Reshaping a minibinder against the transcriptional repressor SdpR

The surface of SdpR covered by this binder is built mostly from helices. Leucine, isoleucine, methionine and phenylalanine side chains form a broad nonpolar patch, with acidic and basic residues alongside. The starting design, a 94-residue minibinder, lays its second and third helices across this surface. All structures and effects on binding described here are computed estimates, and none has been tested by experiment.

Target sequence: MLLTKNLNYDIIHLDEYLNKVGDKLSIQQTLKAISDPSRREILDLLKSGAKTAGEIGQHFEATGATISHHLSVLKSAGLIIDEKKGKFIYYELNMTVFQEILSWITAFTGGDQNE

Starting binder: SEEAEELIDEAVDTFQEKVEEAKEEYRASGGGSDEELQKFIQELFFIFIDAVLKFLDKLDALGLPDEGSEEALQRLIIQLLIRFREAFQEILNN

Backbone model:
Amino acid sequence: MLLTKNLNYDIIHLDEYLNKVGDKLSIQQTLKAISDPSRREILDLLKSGAKTAGEIGQHFEATGATISHHLSVLKSAGLIIDEKKGKFIYYELNMTVFQEILSWITAFTGGDQNE
Amino acid sequence: SEEAEELIDEAVDTFQEKVEEAKEEYRASGGGSDEELQKFIQELFFIFIDAVLKFLDKLDALGLPDEGSEEALQRLIIQLLIRFREAFQEILNN
Repeated sequence: MLLTKNLNYDIIHLDEYLNKVGDKLSIQQTLKAISDPSRREILDLLKSGAKTAGEIGQHFEATGATISHHLSVLKSAGLIIDEKKGKFIYYELNMTVFQEILSWITAFTGGDQNE
Repeated sequence: SEEAEELIDEAVDTFQEKVEEAKEEYRASGGGSDEELQKFIQELFFIFIDAVLKFLDKLDALGLPDEGSEEALQRLIIQLLIRFREAFQEILNN
């Protein structure tokens, strides 16, 4: 169909865009990080807000060291960020990376009044 | 593979359904305020994240991609994202 987008162009453009948006995020590193079902469950838990490693660990029958390893892998991939608040470290989704990807998908440029 | 393409189709249908529901909730709230728009955008983020994670869980359950290479998985995820863009643009142009 002449009216459809060129699939190869879109693939090249998206890959280049993802490589530009973060020093810590590459498609290969991201794919490795989310290939583990436990790490995917951690990401799902963080949709509801920032959590400490202890709060995350309550959802698993894993050691604290195992949870810390998963968090380290997710953080190295740029999928989560951490912030120290008092005595505890809180982990949350890296919304900047997800916002950039979603902006590309939606072609969203801000306030959409008539769609 | 045909199985992976069927999973992509399923994920896109679910994504489209959820985005249409979010759009109707936005319209029903009156729309147009910054607070209502922010809630809509945030819901889109969670619909997107959920769709990608569920797609990957389903691929794992079927042992896909057959090759097991990161390149094959990367191509499937990129295909999914392009399909999400097409679906989203169709919803907005409706």

Each variant is made by substitutions in the incumbent, the best binder so far, and is compared with it. The starting design is the first incumbent.

If the binder is edited by L56M and D60E, it is predicted to bind less strongly. In the incumbent, Leu56 rests against target Ile34 and Arg40, while Asp60 forms a salt bridge with that arginine. Both substitutions preserve chemical character but lengthen the side chain, so geometry may matter here. The variant cannot be placed reliably on the target, leaving its new contacts unknown.

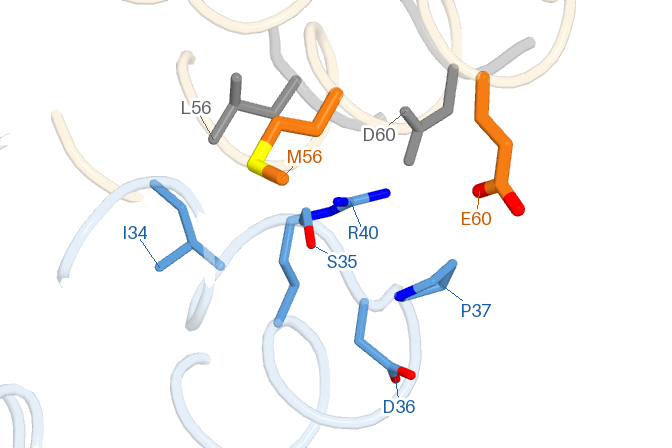
L56M and D60E, overlaid on the incumbent's pose near target Ile34 and Arg40, with old side chains gray, new ones orange and target residues blue. Dashes in these pictures mark polar contacts in a single prediction; the text goes by what most predictions agree on, which may be fewer bonds.

If F48L, E86R and F88Y are introduced, the predicted verdict for binding is impairment. Binder Phe48 originally covers target Ile101 and Ile105, Phe88 meets target Thr106, and Glu86 has no steady partner. Shrinking one ring position or adding a hydroxyl at the other could spoil nonpolar packing, but no dependable pose emerges to distinguish these possibilities.

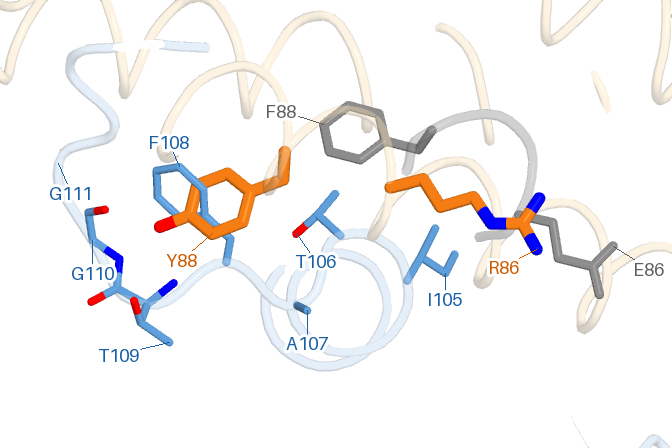
F88Y and E86R, superimposed on the incumbent's pose beside target residues Ile105 to Gly111.

Taken together, E70N and R85N appear to disfavor binding strongly in the model, which finds no convincing arrangement for the complex. Binder Glu70 only grazes target Lys32, whereas Arg85 lies against target Trp104 and Ile105. Asparagine lacks the long arm of arginine, making position 85 a plausible source of the loss.

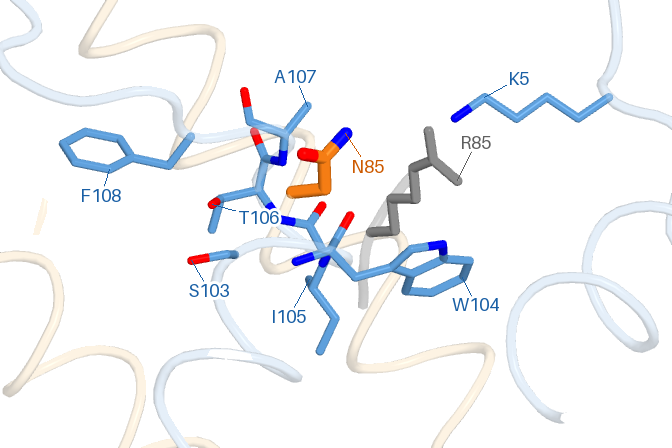
R85N, overlaid on the incumbent's pose near target Trp104 and Ile105.

The computed annotation for R27Y, L44F and F46Q is affinity-reducing. Binder Arg27, in the first helix, makes no lasting target contact, but Leu44 touches target Leu102 and Phe46 lies along target Lys47. Added bulk at 44 or loss of the ring at 46 may be responsible, although the variant's placement is uncertain.

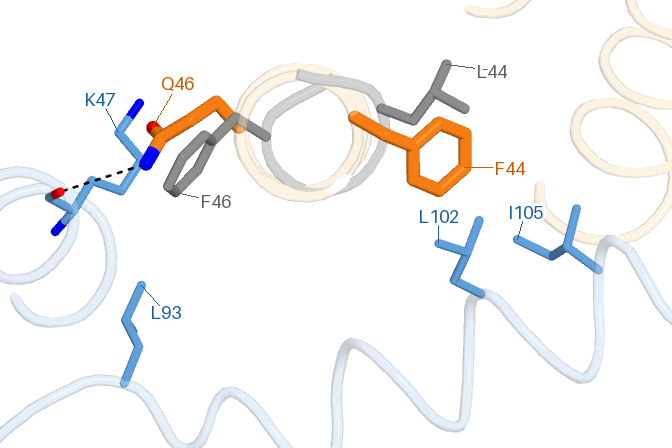
F46Q and L44F, with target Lys47, Leu93, Leu102 and Ile105.

Following I49V and R85T, the target is expected to be bound worse than by the incumbent. Valine removes a carbon from binder Ile49, which meets target Phe98, and threonine greatly shortens the side chain facing target Trp104 and Ile105. The new contacts are unresolved, but a second loss involving Arg85 adds to the suspicion that its reach matters.

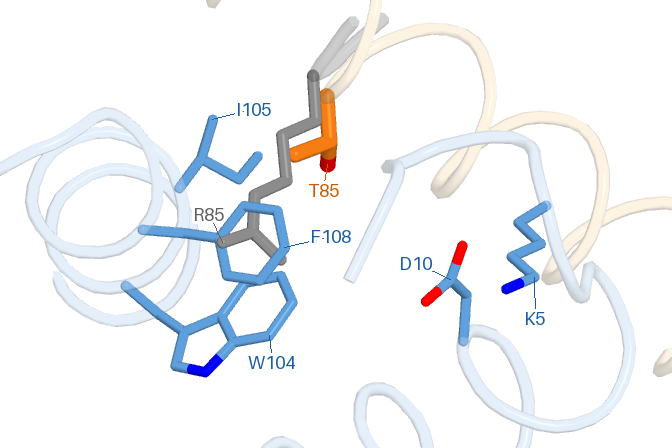
R85T, with target Lys5, Asp10, Trp104, Ile105 and Phe108.

If the binder is edited by K23N and I78L, it is predicted to bind about as strongly. Position 23 has no stable target contact in either form. Binder Ile78 touches target Ile11 and Leu14; leucine keeps only Leu14, while binder Phe48 picks up target Phe98. These changes may offset each other, and the incumbent stays.

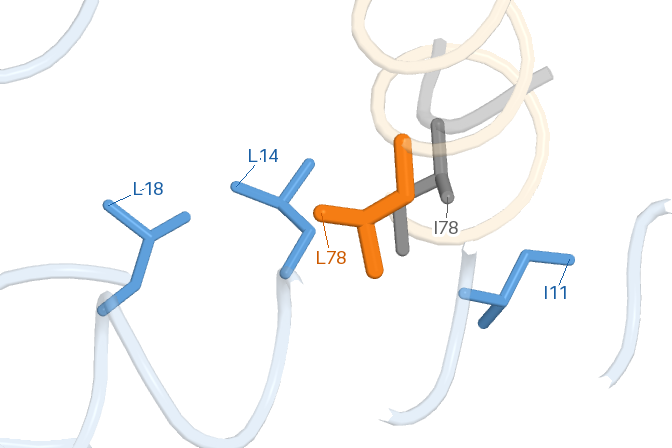
I78L, with target Ile11, Leu14 and Leu18.

If L73V and R85Q are introduced, the modelled verdict is impaired binding, without a trustworthy pose. Binder Leu73 has no consistent target partner, so attention falls again on Arg85. Asparagine, threonine and glutamine all lack its length and charge, either of which could be useful beside target Trp104.

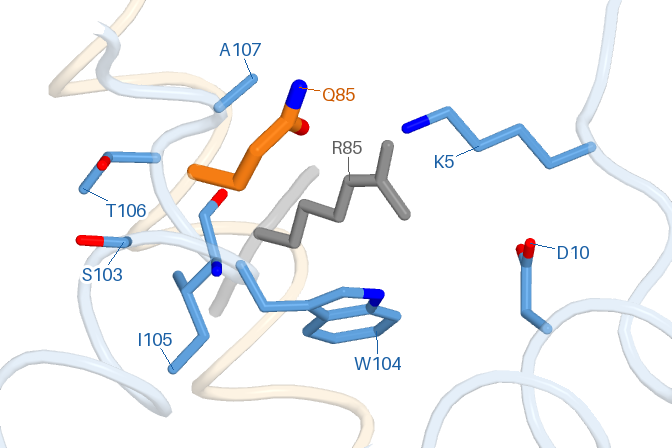
R85Q, laid onto the incumbent's pose near target Trp104 and Ile105.

As a pair, L53T and F88D appear to disfavor binding in the prediction. Binder Leu53 nestles among target Arg40, Leu43 and Asp44, and Phe88 covers target Thr106. Both become smaller and more polar, which probably sacrifices buried surface, though the variant's own contacts cannot be established.

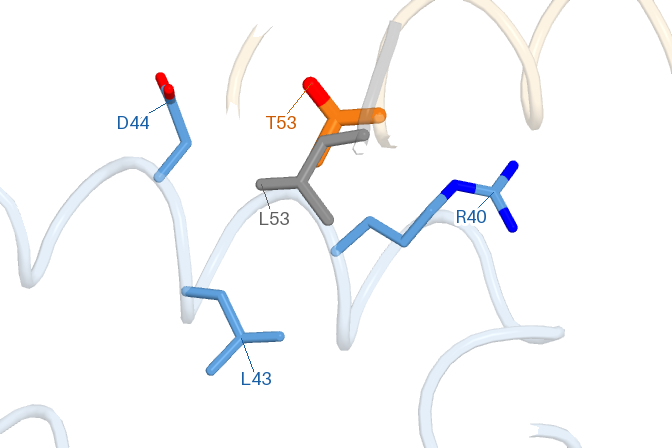
L53T, overlaid on the incumbent's pose among target Arg40, Leu43 and Asp44.

The computed annotation for I49F and L73W is roughly affinity-neutral. Binder Phe49 retains the contact with target Phe98 and extends to Ile34 and Leu43, but binder Leu53 loses its own contact with Leu43. Trp73, like the leucine before it, finds no steady partner. The larger ring at 49 seems to redistribute packing without net benefit, and neither substitution is kept.

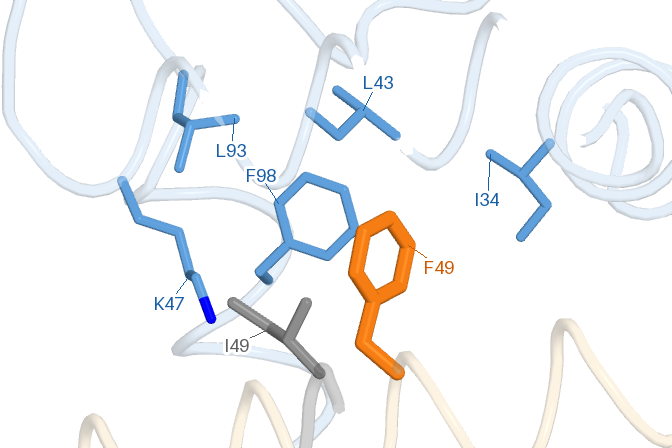
I49F, with target Ile34, Leu43 and Phe98.

Following I78K and F88Y, the target is predicted to be bound worse than by the incumbent. Lysine brings a charge to a position facing target Ile11 and Leu14, and tyrosine adds a hydroxyl to the ring facing target Thr106. Either could be costly to bury, and with no reliable pose the cause remains open.

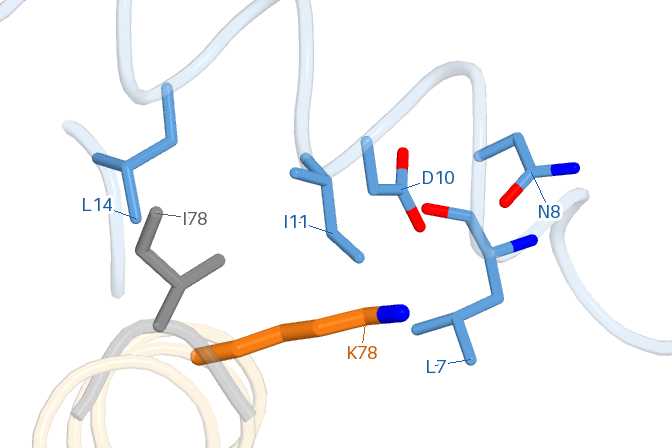
I78K, superimposed on the incumbent's pose near target Asp10, Ile11 and Leu14.

If the binder is edited by F45E and I78K, it is predicted to bind more strongly. Glu45 preserves the phenylalanine's contacts with target Met95, Gln99 and Leu102 and adds a hydrogen bond to Gln99. Lys78 still lies against target Ile11 and Leu14 while forming a salt bridge with Asp15. Each side chain thus seems to pack with its carbon stem and bond with its polar tip. Elsewhere, binder Phe48, Ile49 and Leu81 gain contacts with target Phe98, Met95 and Ile101, respectively. The credit cannot be divided, but lysine is evidently acceptable at 78, which casts suspicion on F88Y in the preceding variant. Both substitutions pass into the new incumbent.

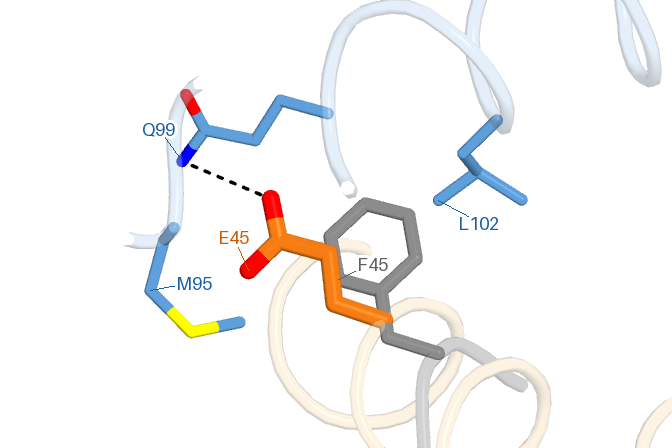
F45E, with target Met95, Gln99 and Leu102.

If E70K, R75K and F84L are introduced, the predicted verdict is severe impairment. In the new incumbent, Glu70 touches target Lys32, Arg75 hydrogen-bonds to target Asn8 and leans on Ile11, and Phe84 meets target Ile105. Charge repulsion at 70, a lost hydrogen bond at 75 and thinner packing at 84 are all possible, but the model settles on no clear pose.

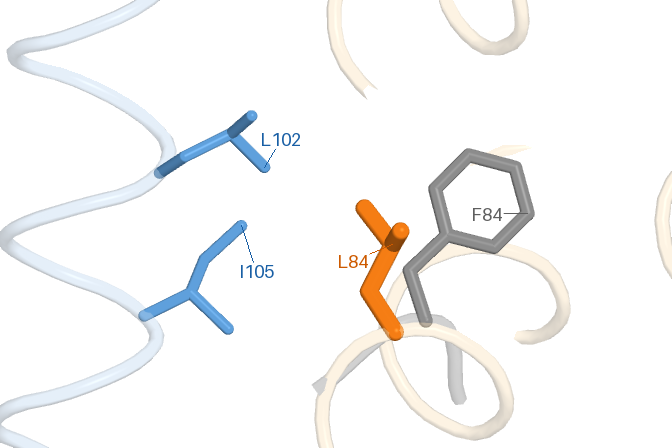
F84L, with target Leu102 and Ile105.

Taken together, F88L and Q89P appear to disfavor modelled binding greatly. Leucine removes the ring that covers target Thr106. Binder Gln89 merely brushes the target loop from Ala107 to Thr109, but proline lacks the backbone hydrogen needed for regular helical bonding and could distort the third helix. The resulting contacts are undetermined.

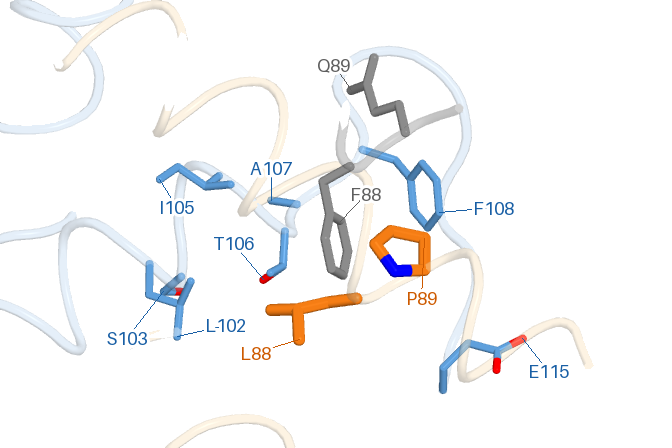
F88L and Q89P, overlaid on the incumbent's pose near target Thr106, Ala107 and Phe108.

The computed annotation for L73Q and L81S is strongly affinity-reducing. In this incumbent, Leu73 touches target Ser35, while Leu81 spans target Leu14 and Ile101, residues far apart in sequence. A small, polar serine would probably leave a gap between them, although the variant cannot be positioned well enough to confirm this.

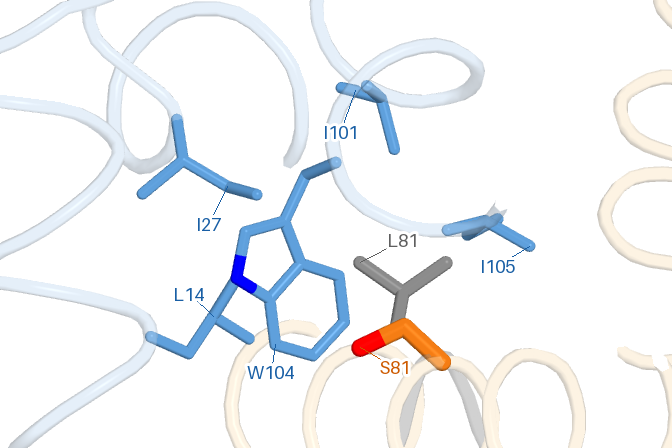
L81S, laid onto the incumbent's pose near target Leu14, Ile101 and Trp104.

Following E70Q, F84M and F88R, the target is expected to be bound far worse than by the incumbent. The binder gives up a negative charge beside target Lys32 and the rings facing target Ile105 and Thr106. No credible pose remains, and a reasonable inference is that flexible chains replace these flat packing surfaces poorly.

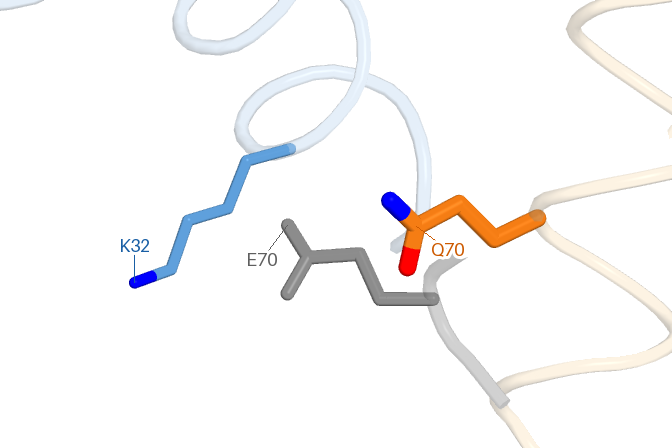
E70Q, superimposed on the incumbent's pose beside target Lys32.

If the binder is edited by I49P, Q74R and F84A, it is predicted to bind much less strongly. All three positions touch the target: Ile49 at Met95 and Phe98, Gln74 at Leu31, and Phe84 at Ile105. Proline may disrupt the second helix and alanine removes an entire ring, but the new interface is too uncertain to apportion blame.

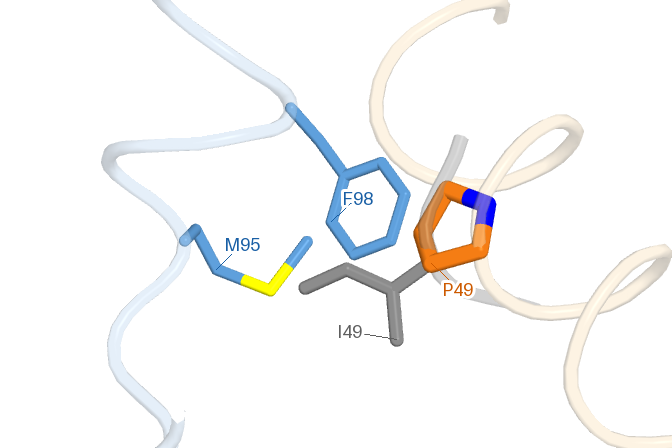
I49P, with target Met95 and Phe98.

If I49V, Q74E and E86R are introduced, the predicted verdict is a large improvement. Binder Glu86 sits close to the like charge of target Asp10, and arginine turns that encounter into a salt bridge. Glu74 keeps target Leu31 and adds Gln28, while Val49 retains target Met95 and Phe98. Elsewhere, binder Glu70 gains a salt bridge with target Lys32, and Gln89 a hydrogen bond to the backbone of target Ile105. Binder Ile82 replaces Gln79 in touching target Leu7, and Glu45 loses target Met95.

The charge reversal is an attractive explanation, but it is not isolated. Both E86R and I49V also occur in earlier losing variants, so their context matters. All three substitutions are carried forward as the new incumbent.

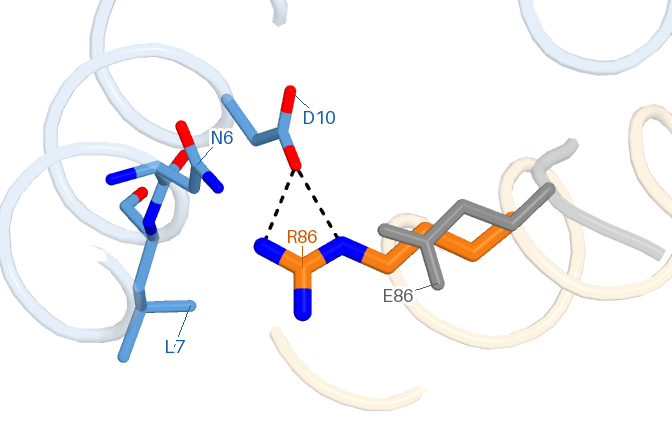
E86R, with target Asn6, Leu7 and Asp10.

As a group, E45H, V49I and F88Y appear to disfavor binding in the model. His45 adds target Met95 and Phe98 to its contacts with Gln99 and Leu102, yet lacks the glutamate's hydrogen bond to Gln99. Ile49 and Tyr88 keep their predecessors' partners, while binder Gln89 loses its bond to the backbone of target Ile105. Broader packing apparently fails to repay the lost hydrogen bonds, and the incumbent stands.

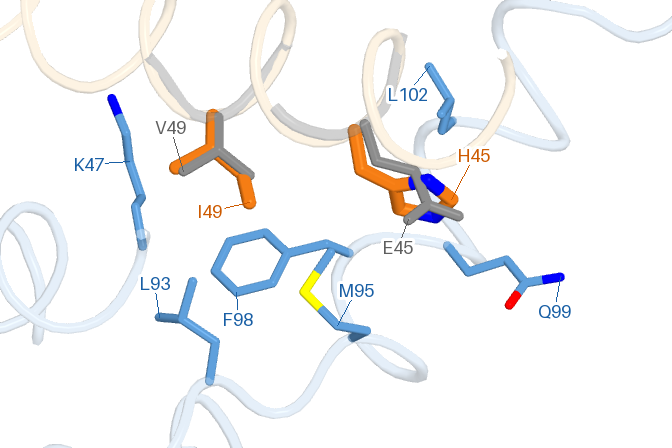
E45H and V49I, with target Met95, Phe98, Gln99 and Leu102.

The best design overall carries F45E, I49V, Q74E, I78K and E86R. Its interface is modelled with confidence, and it is predicted to bind far better than the starting design.

Final binder: SEEAEELIDEAVDTFQEKVEEAKEEYRASGGGSDEELQKFIQELEFIFVDAVLKFLDKLDALGLPDEGSEEALERLIKQLLIRFRRAFQEILNN

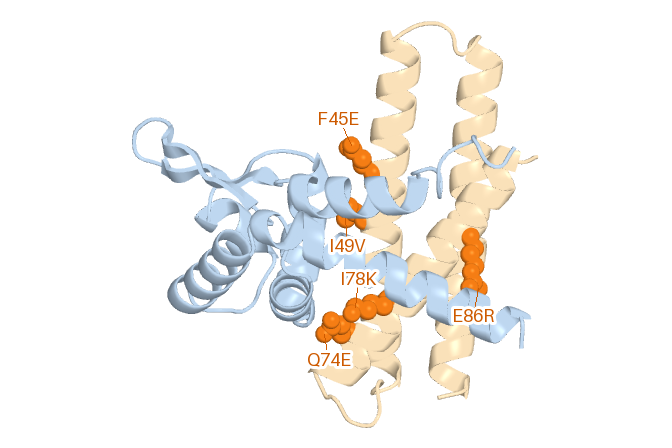
The whole final complex, with the target pale blue, the binder pale orange and side chains that differ from the start as orange spheres.

The predictions favor a binder that keeps SdpR's nonpolar patch covered. On the second helix, Phe48 and Val49 meet the region around target Phe98, while Leu53 and Leu56 cover target Leu43 and Ile34. On the third, Ile77 meets target Leu31, Leu81 spans target Leu14 and Ile101, and Phe84 and Phe88 cover target Ile105 and Thr106. Position 49 appears to accommodate nonpolar side chains of several sizes.

Around this core, the predictions favor complementary polar groups: binder acids at 50 for target Lys47, at 57 and 60 for Arg40, and at 70 for Lys32, with long basic side chains at 78 and 86 for target Asp15 and Asp10. Binder Glu45 supplies a hydrogen bond to target Gln99, while Arg85 and Gln89 bond to the target backbone between Trp104 and Ala107.

The changes to avoid, judging from substitutions made in combination, are proline within either contact helix, small polar residues at 53 or 81, shortening Arg85, removing the acid at 70, and replacing Phe84 or Phe88, even by tyrosine at 88. In the models, this target is best served by side chains that preserve packing while bringing a polar tip to a matching partner.